# An antibody Fv against a DUF493 domain-containing protein

## The starting interface

The starting design is an antibody Fv modelled against a DUF493 domain-containing protein from Desulfovibrionaceae. Its heavy chain lies over the target's helices and C-terminal tail, while its light chain sits mainly on the strands.

Target sequence: MTDNHDTFEQVLDEHHQWPCPYAFKFIVPTENLPLLTALFDGQSLTMRESKGGKYTSVTLESTMCSGKSVMETYRKAAEIPGLLAL

Starting design: VH: QVQLVQSGAEVKKPGSSVKVSCKASGYSIKDNAIHWVRQAPGQGLEWMGIIFPFFSSKYYNQRFKGRVTITADESTSTAYMELSSLRSEDTAVYYCARNLPHLGASDYWGQGTLVTVSS VL: DIVMTQTPLSLSVTPGQPASISCRSSQSVVEDDTDTLFHWYLQKPGQSPQLLIYKVSYRFSGVPDRFSGSGSGTDFTLKISRVEAEDVGVYYCMQQDDIPITFGQGTKLEIK

Co-folded model of the target and the binder:
């Protein structure tokens, strides 16, 4: 049990009963969107370009089995330049 | 307990710079985004930018592009916002706020730092 | 930029009566699921903003159930079923769907 620190993974495990649906909310430079779609090929992605077209909002919906599995998905996404999770 | 403690009030001359700190405790600063938001006297909230160290990502409100620099130091658990070329219109309270990905929202805010730019 | 327009900008309410605050966005906030990044904050006098409602309709921990949020697309509403003295302050809507992230201009709630 963490004494004075909640890690990202611990917060996820505390706030979810796994397995459950989890929605990843990303903002990504539109020029890098193909990297995101390739990384999560075959998964449920919903996309909307910003009004100026420079950024795309992406929702990835997936059934996740643990905070650890959510963190694994975030680590994969973090390889994409300019990606921000919200 | 999660806490965001900001540096003290500052009085600055036009043309100078200010660097406001935001020390996080009770969580790992790497694991959450931090917003910077300001509020001019009697005015509303204005978003300045965001940093999310886990993703090595930061974004700025284009209104401030070129004048705002946001950084984080994971070893001291401290985020910083530096605003350069100060004008009287930059007089405001500056807030940092933690953003949690699973909420998509800011659950903890710093106490605010008053920056006064006097001509 | 997504412009968030709040109405009214000022509201004076008798204790125990309901209040309703509207926020309209200049373009649709993503509405294809329950994870719409649209939030309500309260700034009490002399304090930092505090989270009330996240993702349109979810009450943050410790927020009384007299607060409720609803809406989709461009139209969002915060309702207070029975206003109490502690509810005094400025209410802000916020979208976090697009960069730059933007707030409404605020609605000041007072007790009359």
């Amino acid at each position: 049990m963490t004494d004075n620190h909640d890690t990202f993974e611990q917060v996820l495990d505390e706030h979810h009963q796994w397995p459950c649906p989890y929605a990843f909310k990303f903002i990504v430079p539109t020029e890098n969107l193909p990297l995101l779609t390739a990384l999560f090929d075959g998964q449920s992605l919903t996309m909307r370009e910003s009004k100026g077209g420079k950024y795309t909002s992406v929702t990835l919906e997936s059934t996740m089995c643990s905070g650890k599995s959510v963190m694994e998905t975030y680590r994969k996404a973090a390889e994409i330049p300019g990606l921000l999770a919200l | 307990q999660v806490q965001l403690v900001q540096s003290g009030a500052e009085v600055k001359k036009p043309g100078s710079s200010v660097k406001v700190s935001c020390k996080a405790s009770g969580y790992s600063i790497k694991d959450n985004a931090i917003h910077w938001v300001r509020q001019a006297p009697g005015q509303g909230l204005e978003w300045m930018g965001i940093i999310f160290p886990f993703f090595s990502s930061k974004y700025y409100n284009q209104r401030f592009k070129g004048r705002v620099t946001i950084t984080a130091d994971e070893s001291t658990s401290t985020a910083y916002m530096e605003l350069s070329s100060l004008r009287s219109e930059d007089t405001a309270v500056y807030y940092c706020a933690r953003n949690l990905p699973h909420l998509g929202a800011s659950d903890y805010w710093g106490q605010g730092t008053l920056v006064t730019v006097s001509s | 930029d997504i412009v968030m327009t709040q109405t009214p900008l000022s509201l004076s309410v008798t204790p125990g009566q309901p209040a309703s605050i509207s926020c309209r966005s200049s373009q649709s906030v993503v509405e294809d699921d329950t994870d719409t990044l649209f939030h309500w904050y309260l700034q009490k006098p002399g304090q930092s903003p505090q989270l009330l409602i996240y993702k349109v309709s979810y009450r943050f921990s410790g927020v009384p159930d007299r607060f409720s949020g609803s809406g989709s697309g461009t139209d969002f509403t915060l309702k207070i079923s029975r206003v109490e003295a502690e509810d005094v302050g400025v209410y802000y809507c916020m979208q976090q769907d697009d960069i730059p992230i933007t707030f409404g201009q605020g609605t000041k709630l007072e007790i009359k």

All structures and outcomes described here are computed rather than measured, so real binding may differ. Binder residues carry the prefix H: (heavy chain) or L: (light chain), and target residues have none. Numbering is sequential along each chain.

In CDR-H2, H:F54 and H:F55 rest against the helix bearing Y74 and A78, while H:I50, H:F52 and H:Y59 gather around L84 in the tail. H:S57 and H:Y59 hydrogen-bond to the tail's backbone. On the N-terminal helix, H:D31 and H:P101 meet F8, and H:H102 meets H15. The light chain forms salt bridges from L:D33 to K25 and from L:D97 to R48.

Each variant is made from, and compared with, the parent sequence, meaning the best design up to that point.

## The heavy-chain loops, the helices and the tail

The first variant combines H:Y27L with H:F52I and scores far below the starting design. H:I52 keeps the phenylalanine's contact with L84 but not with A85, and H:L27 settles against D6. The pose shifts, and H:S57 and H:Y59 lose their hydrogen bonds to the tail. A looser hold on the tail may explain the drop, though neither substitution is tested alone.

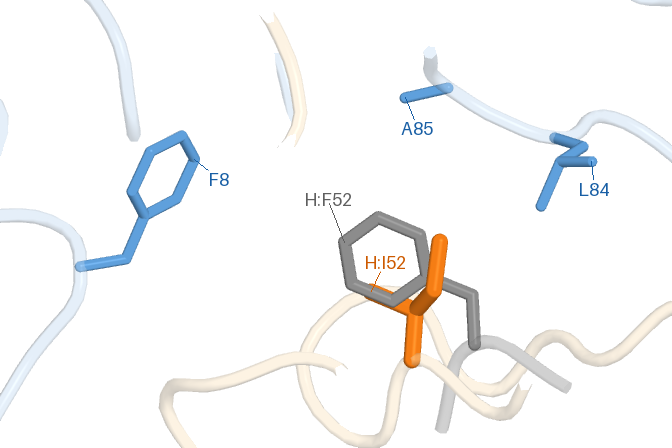
H:F52I beside F8, L84 and A85, with the old side chain in gray, the new one in orange and target residues in blue. In every panel, a dashed line is a polar contact in that particular model; the text counts only contacts that most of the models share.

With H:S28N and H:N32Y, predicted affinity is higher, and both enter the parent sequence. H:N28 gives up a backbone hydrogen bond to H5, and H:Y32 only grazes V11, so the substituted sites explain little. Elsewhere, H:S57 gains packing against L84 and H:H102 a hydrogen bond to H15, suggesting an indirect benefit.

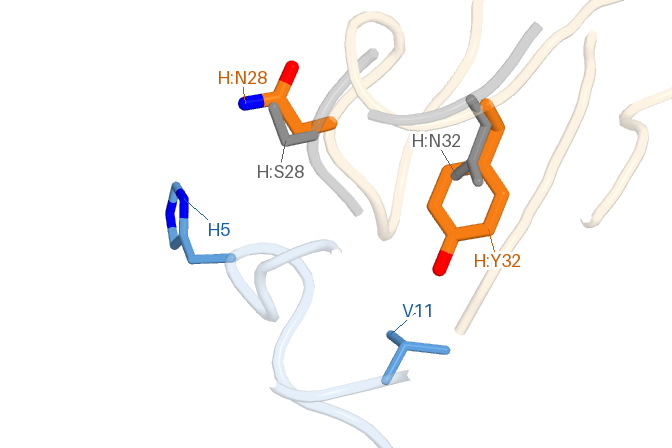
H:S28N and H:N32Y with target residues H5 and V11.

The variant carrying H:P101F and L:D32Y is predicted to bind more weakly. H:F101 reaches Y74 as well as F8, and L:Y32 replaces an acid close to E61 with a ring that contacts T46, T59 and E61. These changes look favorable, but the contacts just gained by H:S57 and H:H102 disappear, as does that of H:F55 with L84. The rigid proline may help shape CDR-H3.

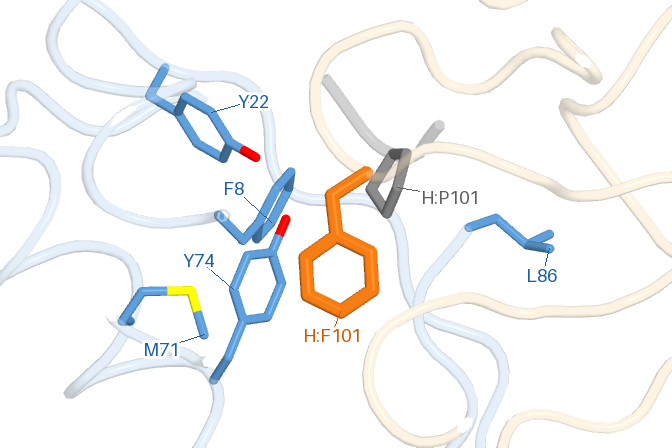
H:P101F among F8, Y22, M71, Y74 and L86.

Together, H:Y32F, H:I50G, H:F55Y and L:D35Q score far below the parent sequence. The complex cannot be modelled reliably, so the new contacts are unknown. Glycine removes a side chain that lies against L84, and H:Y55 adds a hydroxyl to a ring in largely nonpolar surroundings, but either explanation is conjecture.

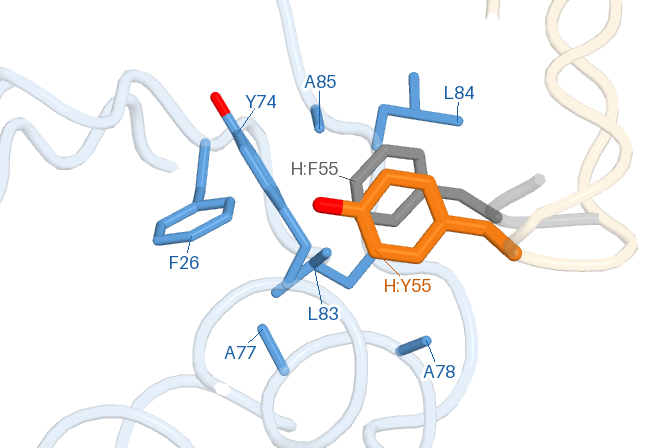
H:F55Y with Y74, A78, L83, L84 and A85.

## The charged strands and the helical patches

Predicted affinity is much lower with H:F54V and L:D97E. H:F54 spans M71, Y74, R75 and A78, whereas the shorter valine finds no lasting contact. L:E97 moves its salt bridge from R48 to K25 and loses the backbone hydrogen bond to S57. The loss of aromatic packing along the helix seems the likelier cause.

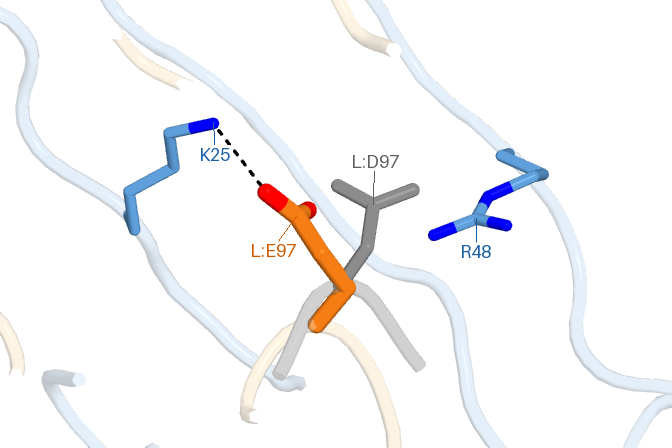
L:D97E with the basic target residues K25 and R48.

The light-chain set L:Q27L, L:D33N, L:D35N and L:D98R leaves predicted affinity about the same and is not kept. L:N33 removes a negative charge near E61, but L:R98 places a positive one beside R48. L:N35 loses a backbone hydrogen bond to K25, while L:E31 gains a salt bridge to that lysine. Gains and losses plausibly cancel.

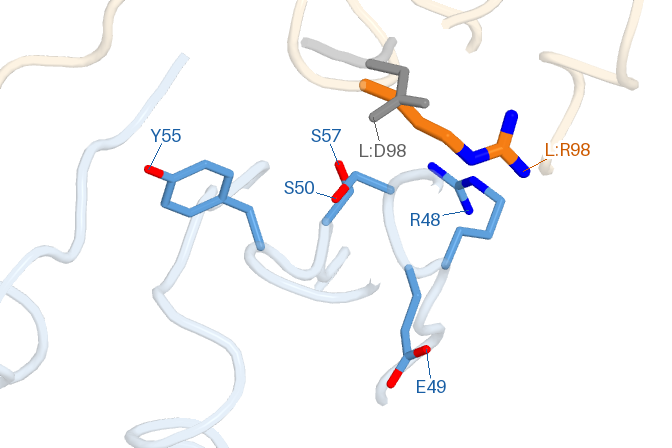
L:D98R near R48, E49, S50, Y55 and S57.

Pairing H:H102D with L:D97E gives a variant predicted to bind more tightly, and it becomes the parent sequence. H:D102 hydrogen-bonds to H16 instead of H15 and adds contact with F8; a carboxylate is a good acceptor for a histidine donor. L:E97 again turns to K25, this time keeping the bond to S57. The glutamate is thus compatible with improvement, which points further to H:F54V in the earlier drop.

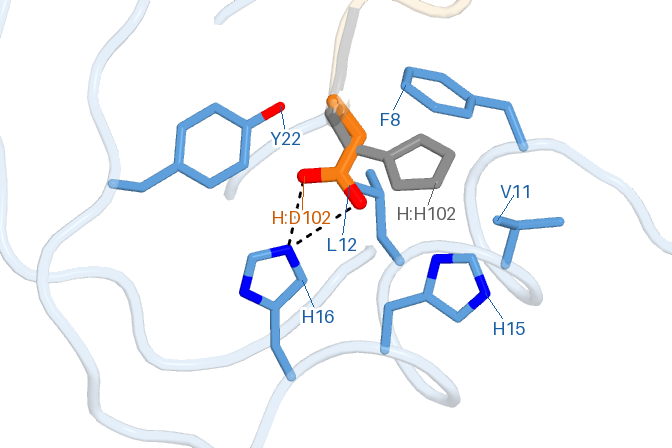
H:H102D with F8, L12, H15, H16 and Y22.

## CDR-H2 and the surface around L84

A variant with H:G26E, H:S57G, H:Y59L and L:S28A scores level with the parent sequence, which stays in place. H:G57 bonds to L83 through its own backbone, and H:L59 retains the tyrosine's packing against I27, Y55 and L84 without its bond to G82. L:A28 loses a backbone bond to R48. The pose shifts, and new CDR-H1 hydrogen bonds to D6 and F8 may compensate.

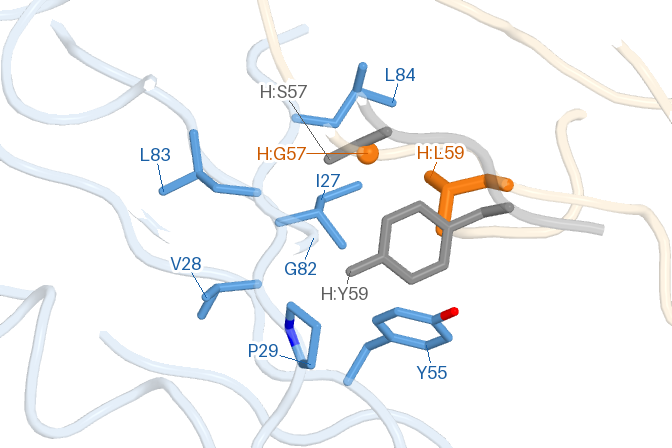
H:Y59L and H:S57G beside I27, Y55, G82, L83 and L84.

Combining H:D31F, H:I50F, H:F52V and H:P101V makes predicted affinity much lower. H:F31, H:F50 and H:V101 extend their reach to T7, L86 and Y74, respectively. However, H:V52 leaves L84 and only brushes A85, H:F54 leaves A78, and H:S57 loses its bond to L83. The added hydrophobic contact apparently cannot make up for a disturbed CDR-H2.

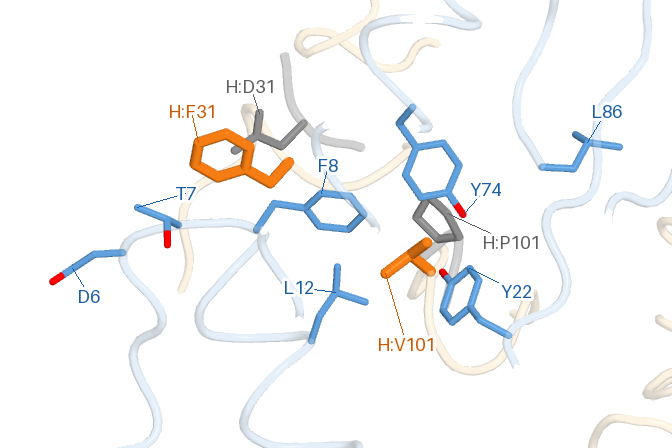
H:P101V and H:D31F with T7, F8, L12 and Y74.

L:E97W with L:I99A scores below the parent sequence. The tryptophan lies across A23, K25 and T59 but cannot form the glutamate's salt bridge, and alanine is too short to reproduce the isoleucine's packing against I27 and Y55. The pose also shifts, separating H:F52 from L84 and A85, so the cost may extend to both chains.

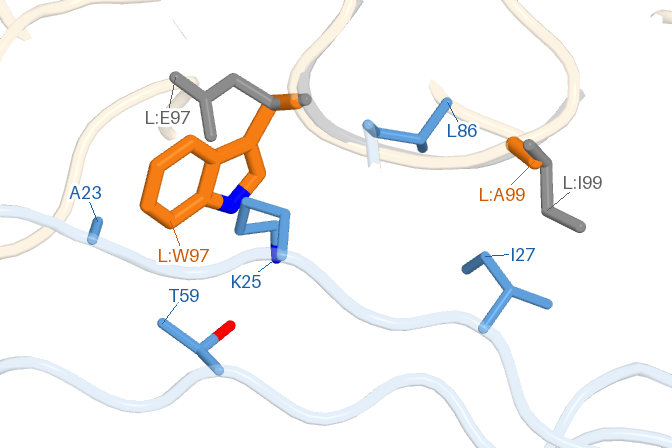
L:E97W and L:I99A with A23, K25, I27, T59 and L86, the old binder superimposed on the new pose.

The variant bearing H:F54D, H:F55K, H:S57H and H:L100Y is predicted to bind far more weakly. H:D54 scarcely reaches A78, and H:K55 gives up Y74 and the tail while forming a salt bridge with E79. H:H57 still bonds to the tail's backbone, and H:Y100 still meets F8. Replacing aromatic rings with charges on a mostly nonpolar patch is probably the main cost.

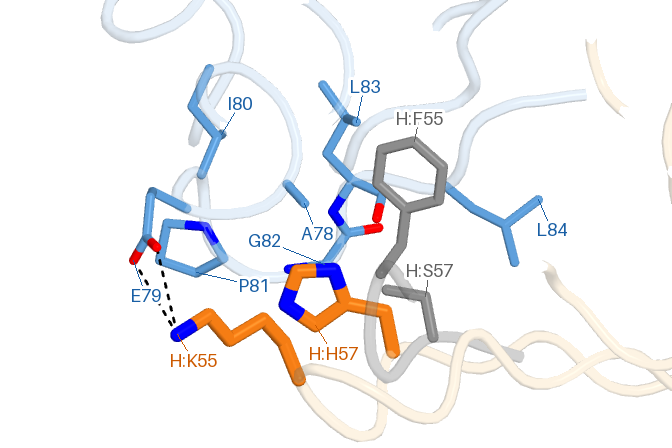
H:S57H and H:F55K beside A78, E79, P81, G82 and L83.

H:F52L and L:E31Q together also give much lower predicted affinity. Leucine touches L84 and A85 as the phenylalanine does, and L:Q31 adds a hydrogen bond to T59 where the glutamate has no stable partner. The contacts do not account for this result.

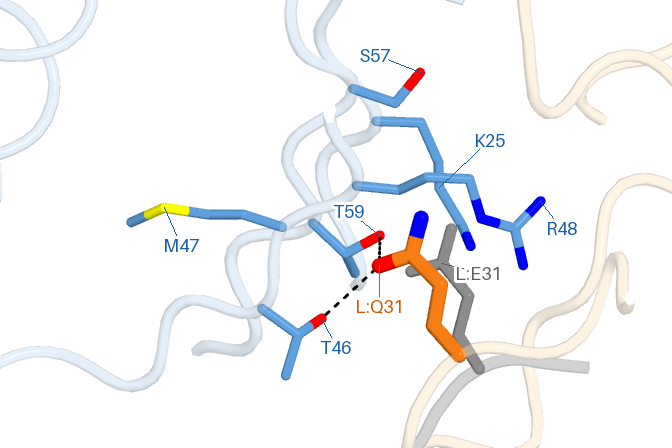
L:E31Q with K25, R48, S57 and T59.

With H:G26Q, H:Y32W, H:I50L and H:F55I, the design scores below the parent sequence. H:Q26 fits more closely against H5, as does H:W32 against F8 and V11. Meanwhile, H:L50 moves from L84 to L86, H:I55 loses L83 and L84, and H:F52 also parts from L84. Reduced packing around that leucine may outweigh the gains in CDR-H1.

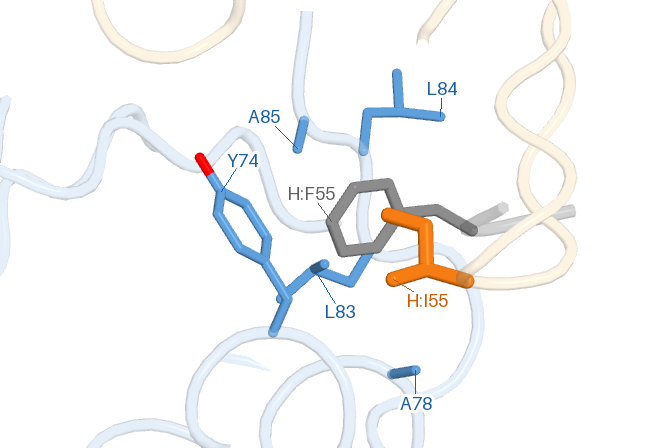
H:F55I with Y74, A78, L83, L84 and A85.

## The surfaces around F8 and R48

The combination of H:D31E, H:L100F, L:V29L and L:D33S scores above the parent sequence and is carried forward. The longer H:E31 adds a hydrogen bond to the backbone of F8, and the ring of H:F100 covers V11 as well as F8. L:L29 gains a backbone hydrogen bond to R48, while L:S33, like the aspartate it replaces, has no stable contact. Fuller coverage of the N-terminal helix is a plausible reason, although no substitution is isolated.

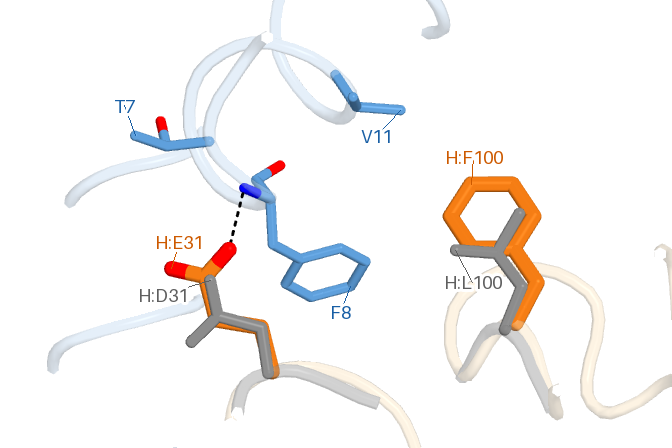
H:D31E and H:L100F beside T7, F8 and V11.

Predicted affinity hardly changes with H:F52S, H:G104A, L:E97M and L:D98E, and the set is not adopted. H:S52 keeps L84 but loses A85, and H:A104 reaches L86. L:M97 forfeits the salt bridge to K25 while L:E98 forms one with R48. Given the drops that accompany isoleucine, valine and leucine in place of H:F52, the tolerance of serine is unexplained, but it shows that the ring is not always required.

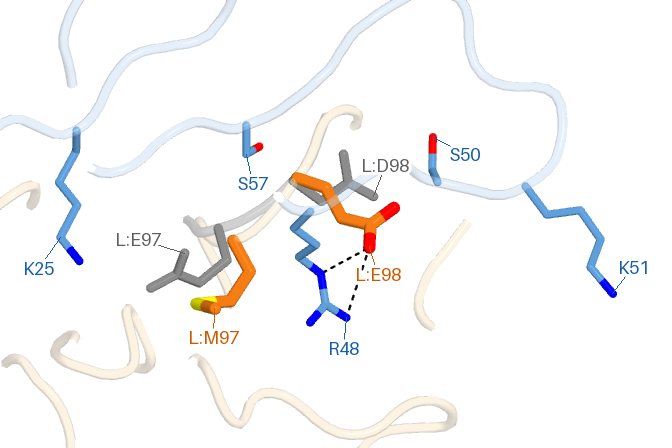
L:D98E and L:E97M with K25, R48, S50, K51 and S57.

H:G104A and L:D98E on their own likewise score about the same as the parent sequence, which is retained. H:A104 only skims L86. L:E98 again pairs with R48, but L:E97 loses its bridge to K25, so one ion pair appears to replace another. Comparison with the preceding variant suggests that H:F52S and L:E97M jointly have little net effect.

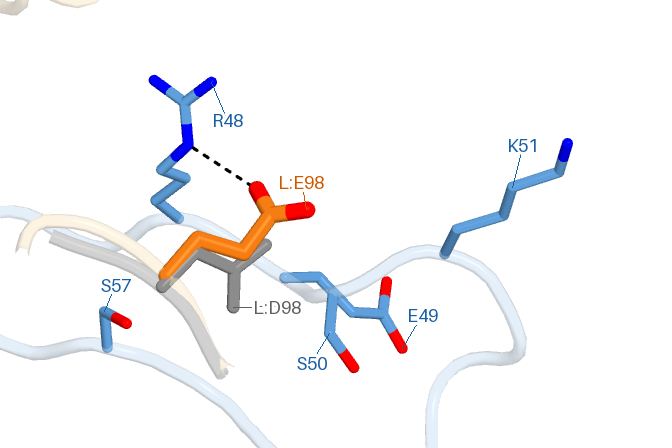
L:D98E near R48, E49, S50, K51 and S57.

Introducing H:N28I and L:E31D leaves predicted binding essentially unchanged, and neither is kept. Both original residues are peripheral, whereas H:I28 rests on T7 and L:D31 forms a salt bridge with K25 and a hydrogen bond to T59. These gains may be offset as H:F55 and H:S57 lose L84 and H:Y59 loses I27.

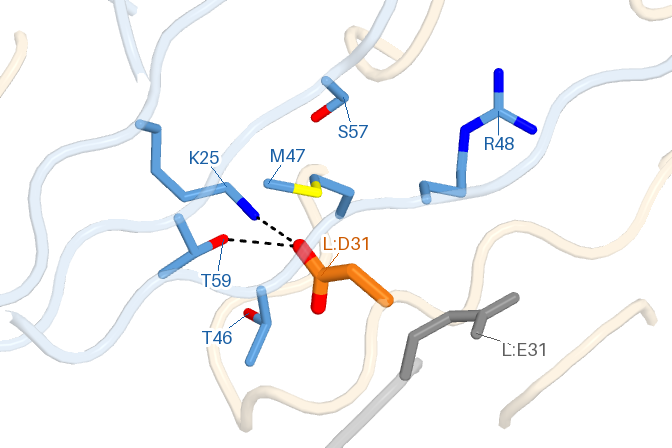
L:E31D among K25, R48, S57 and T59.

A variant with H:I50P, H:F55L, H:D102Y and L:L37I is predicted to bind much more weakly. H:Y102 keeps the hydrogen bond to H16 and packs more widely, while H:P50 and L:I37 retain their partners, L84 and K25. H:L55 holds only A78 and A85 of the phenylalanine's broad footprint, and H:E31 detaches from F8. These losses may be responsible, and proline could also distort the backbone leading into CDR-H2.

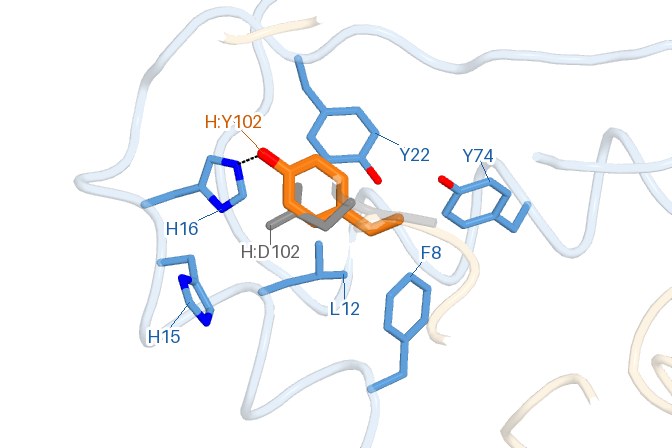
H:D102Y with F8, L12, H15, H16, Y22 and Y74.

## The interface as a whole

The best design carries H:S28N, H:D31E, H:N32Y, H:L100F, H:H102D, L:V29L, L:D33S and L:D97E. It scores far above the starting design, and its interface is predicted with confidence.

Final design: VH: QVQLVQSGAEVKKPGSSVKVSCKASGYNIKEYAIHWVRQAPGQGLEWMGIIFPFFSSKYYNQRFKGRVTITADESTSTAYMELSSLRSEDTAVYYCARNFPDLGASDYWGQGTLVTVSS VL: DIVMTQTPLSLSVTPGQPASISCRSSQSLVEDSTDTLFHWYLQKPGQSPQLLIYKVSYRFSGVPDRFSGSGSGTDFTLKISRVEAEDVGVYYCMQQEDIPITFGQGTKLEIK

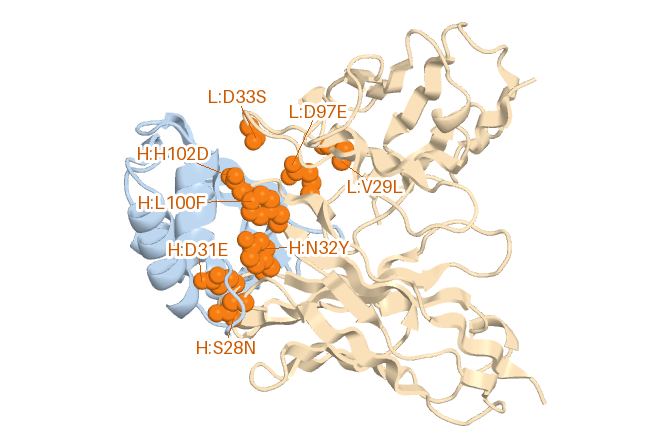
The final complex, with the target in pale blue, the binder in pale orange and side chains that differ from the start as orange spheres.

Because every variant changes several residues, preferences at single positions are inferences. The predictions chiefly favor a hydrophobic CDR-H2 seated against the Y74 helix and the tail. H:F54 and H:F55 carry this contact, and every variant replacing either scores lower. H:I50 and H:F52 are safest retained beside L84: aliphatic replacements of H:F52 accompany large drops, although serine is tolerated in one combination. H:S57 and H:Y59 appear more adaptable in a variant that preserves a bond to L83 and packing against I27, Y55 and L84.

At the N-terminal helix, the predictions favor rings around F8, supplied by H:Y32, H:F100 and H:P101. Hydrogen-bond acceptors flank them, with H:E31 reaching the backbone of F8 and H:D102 reaching H16 and Y22. On the strands, the favored arrangement is an acidic partner for K25 at L:E97, backbone hydrogen bonds from CDR-L1 to R48, and a nonpolar side chain as large as L:I99 against I27.

Further salt bridges to K25 or R48 come with no net predicted gain. The changes to avoid are small or charged replacements for H:F54 and H:F55, and added bulk that wins a local contact while loosening CDR-H2 from the helix and tail.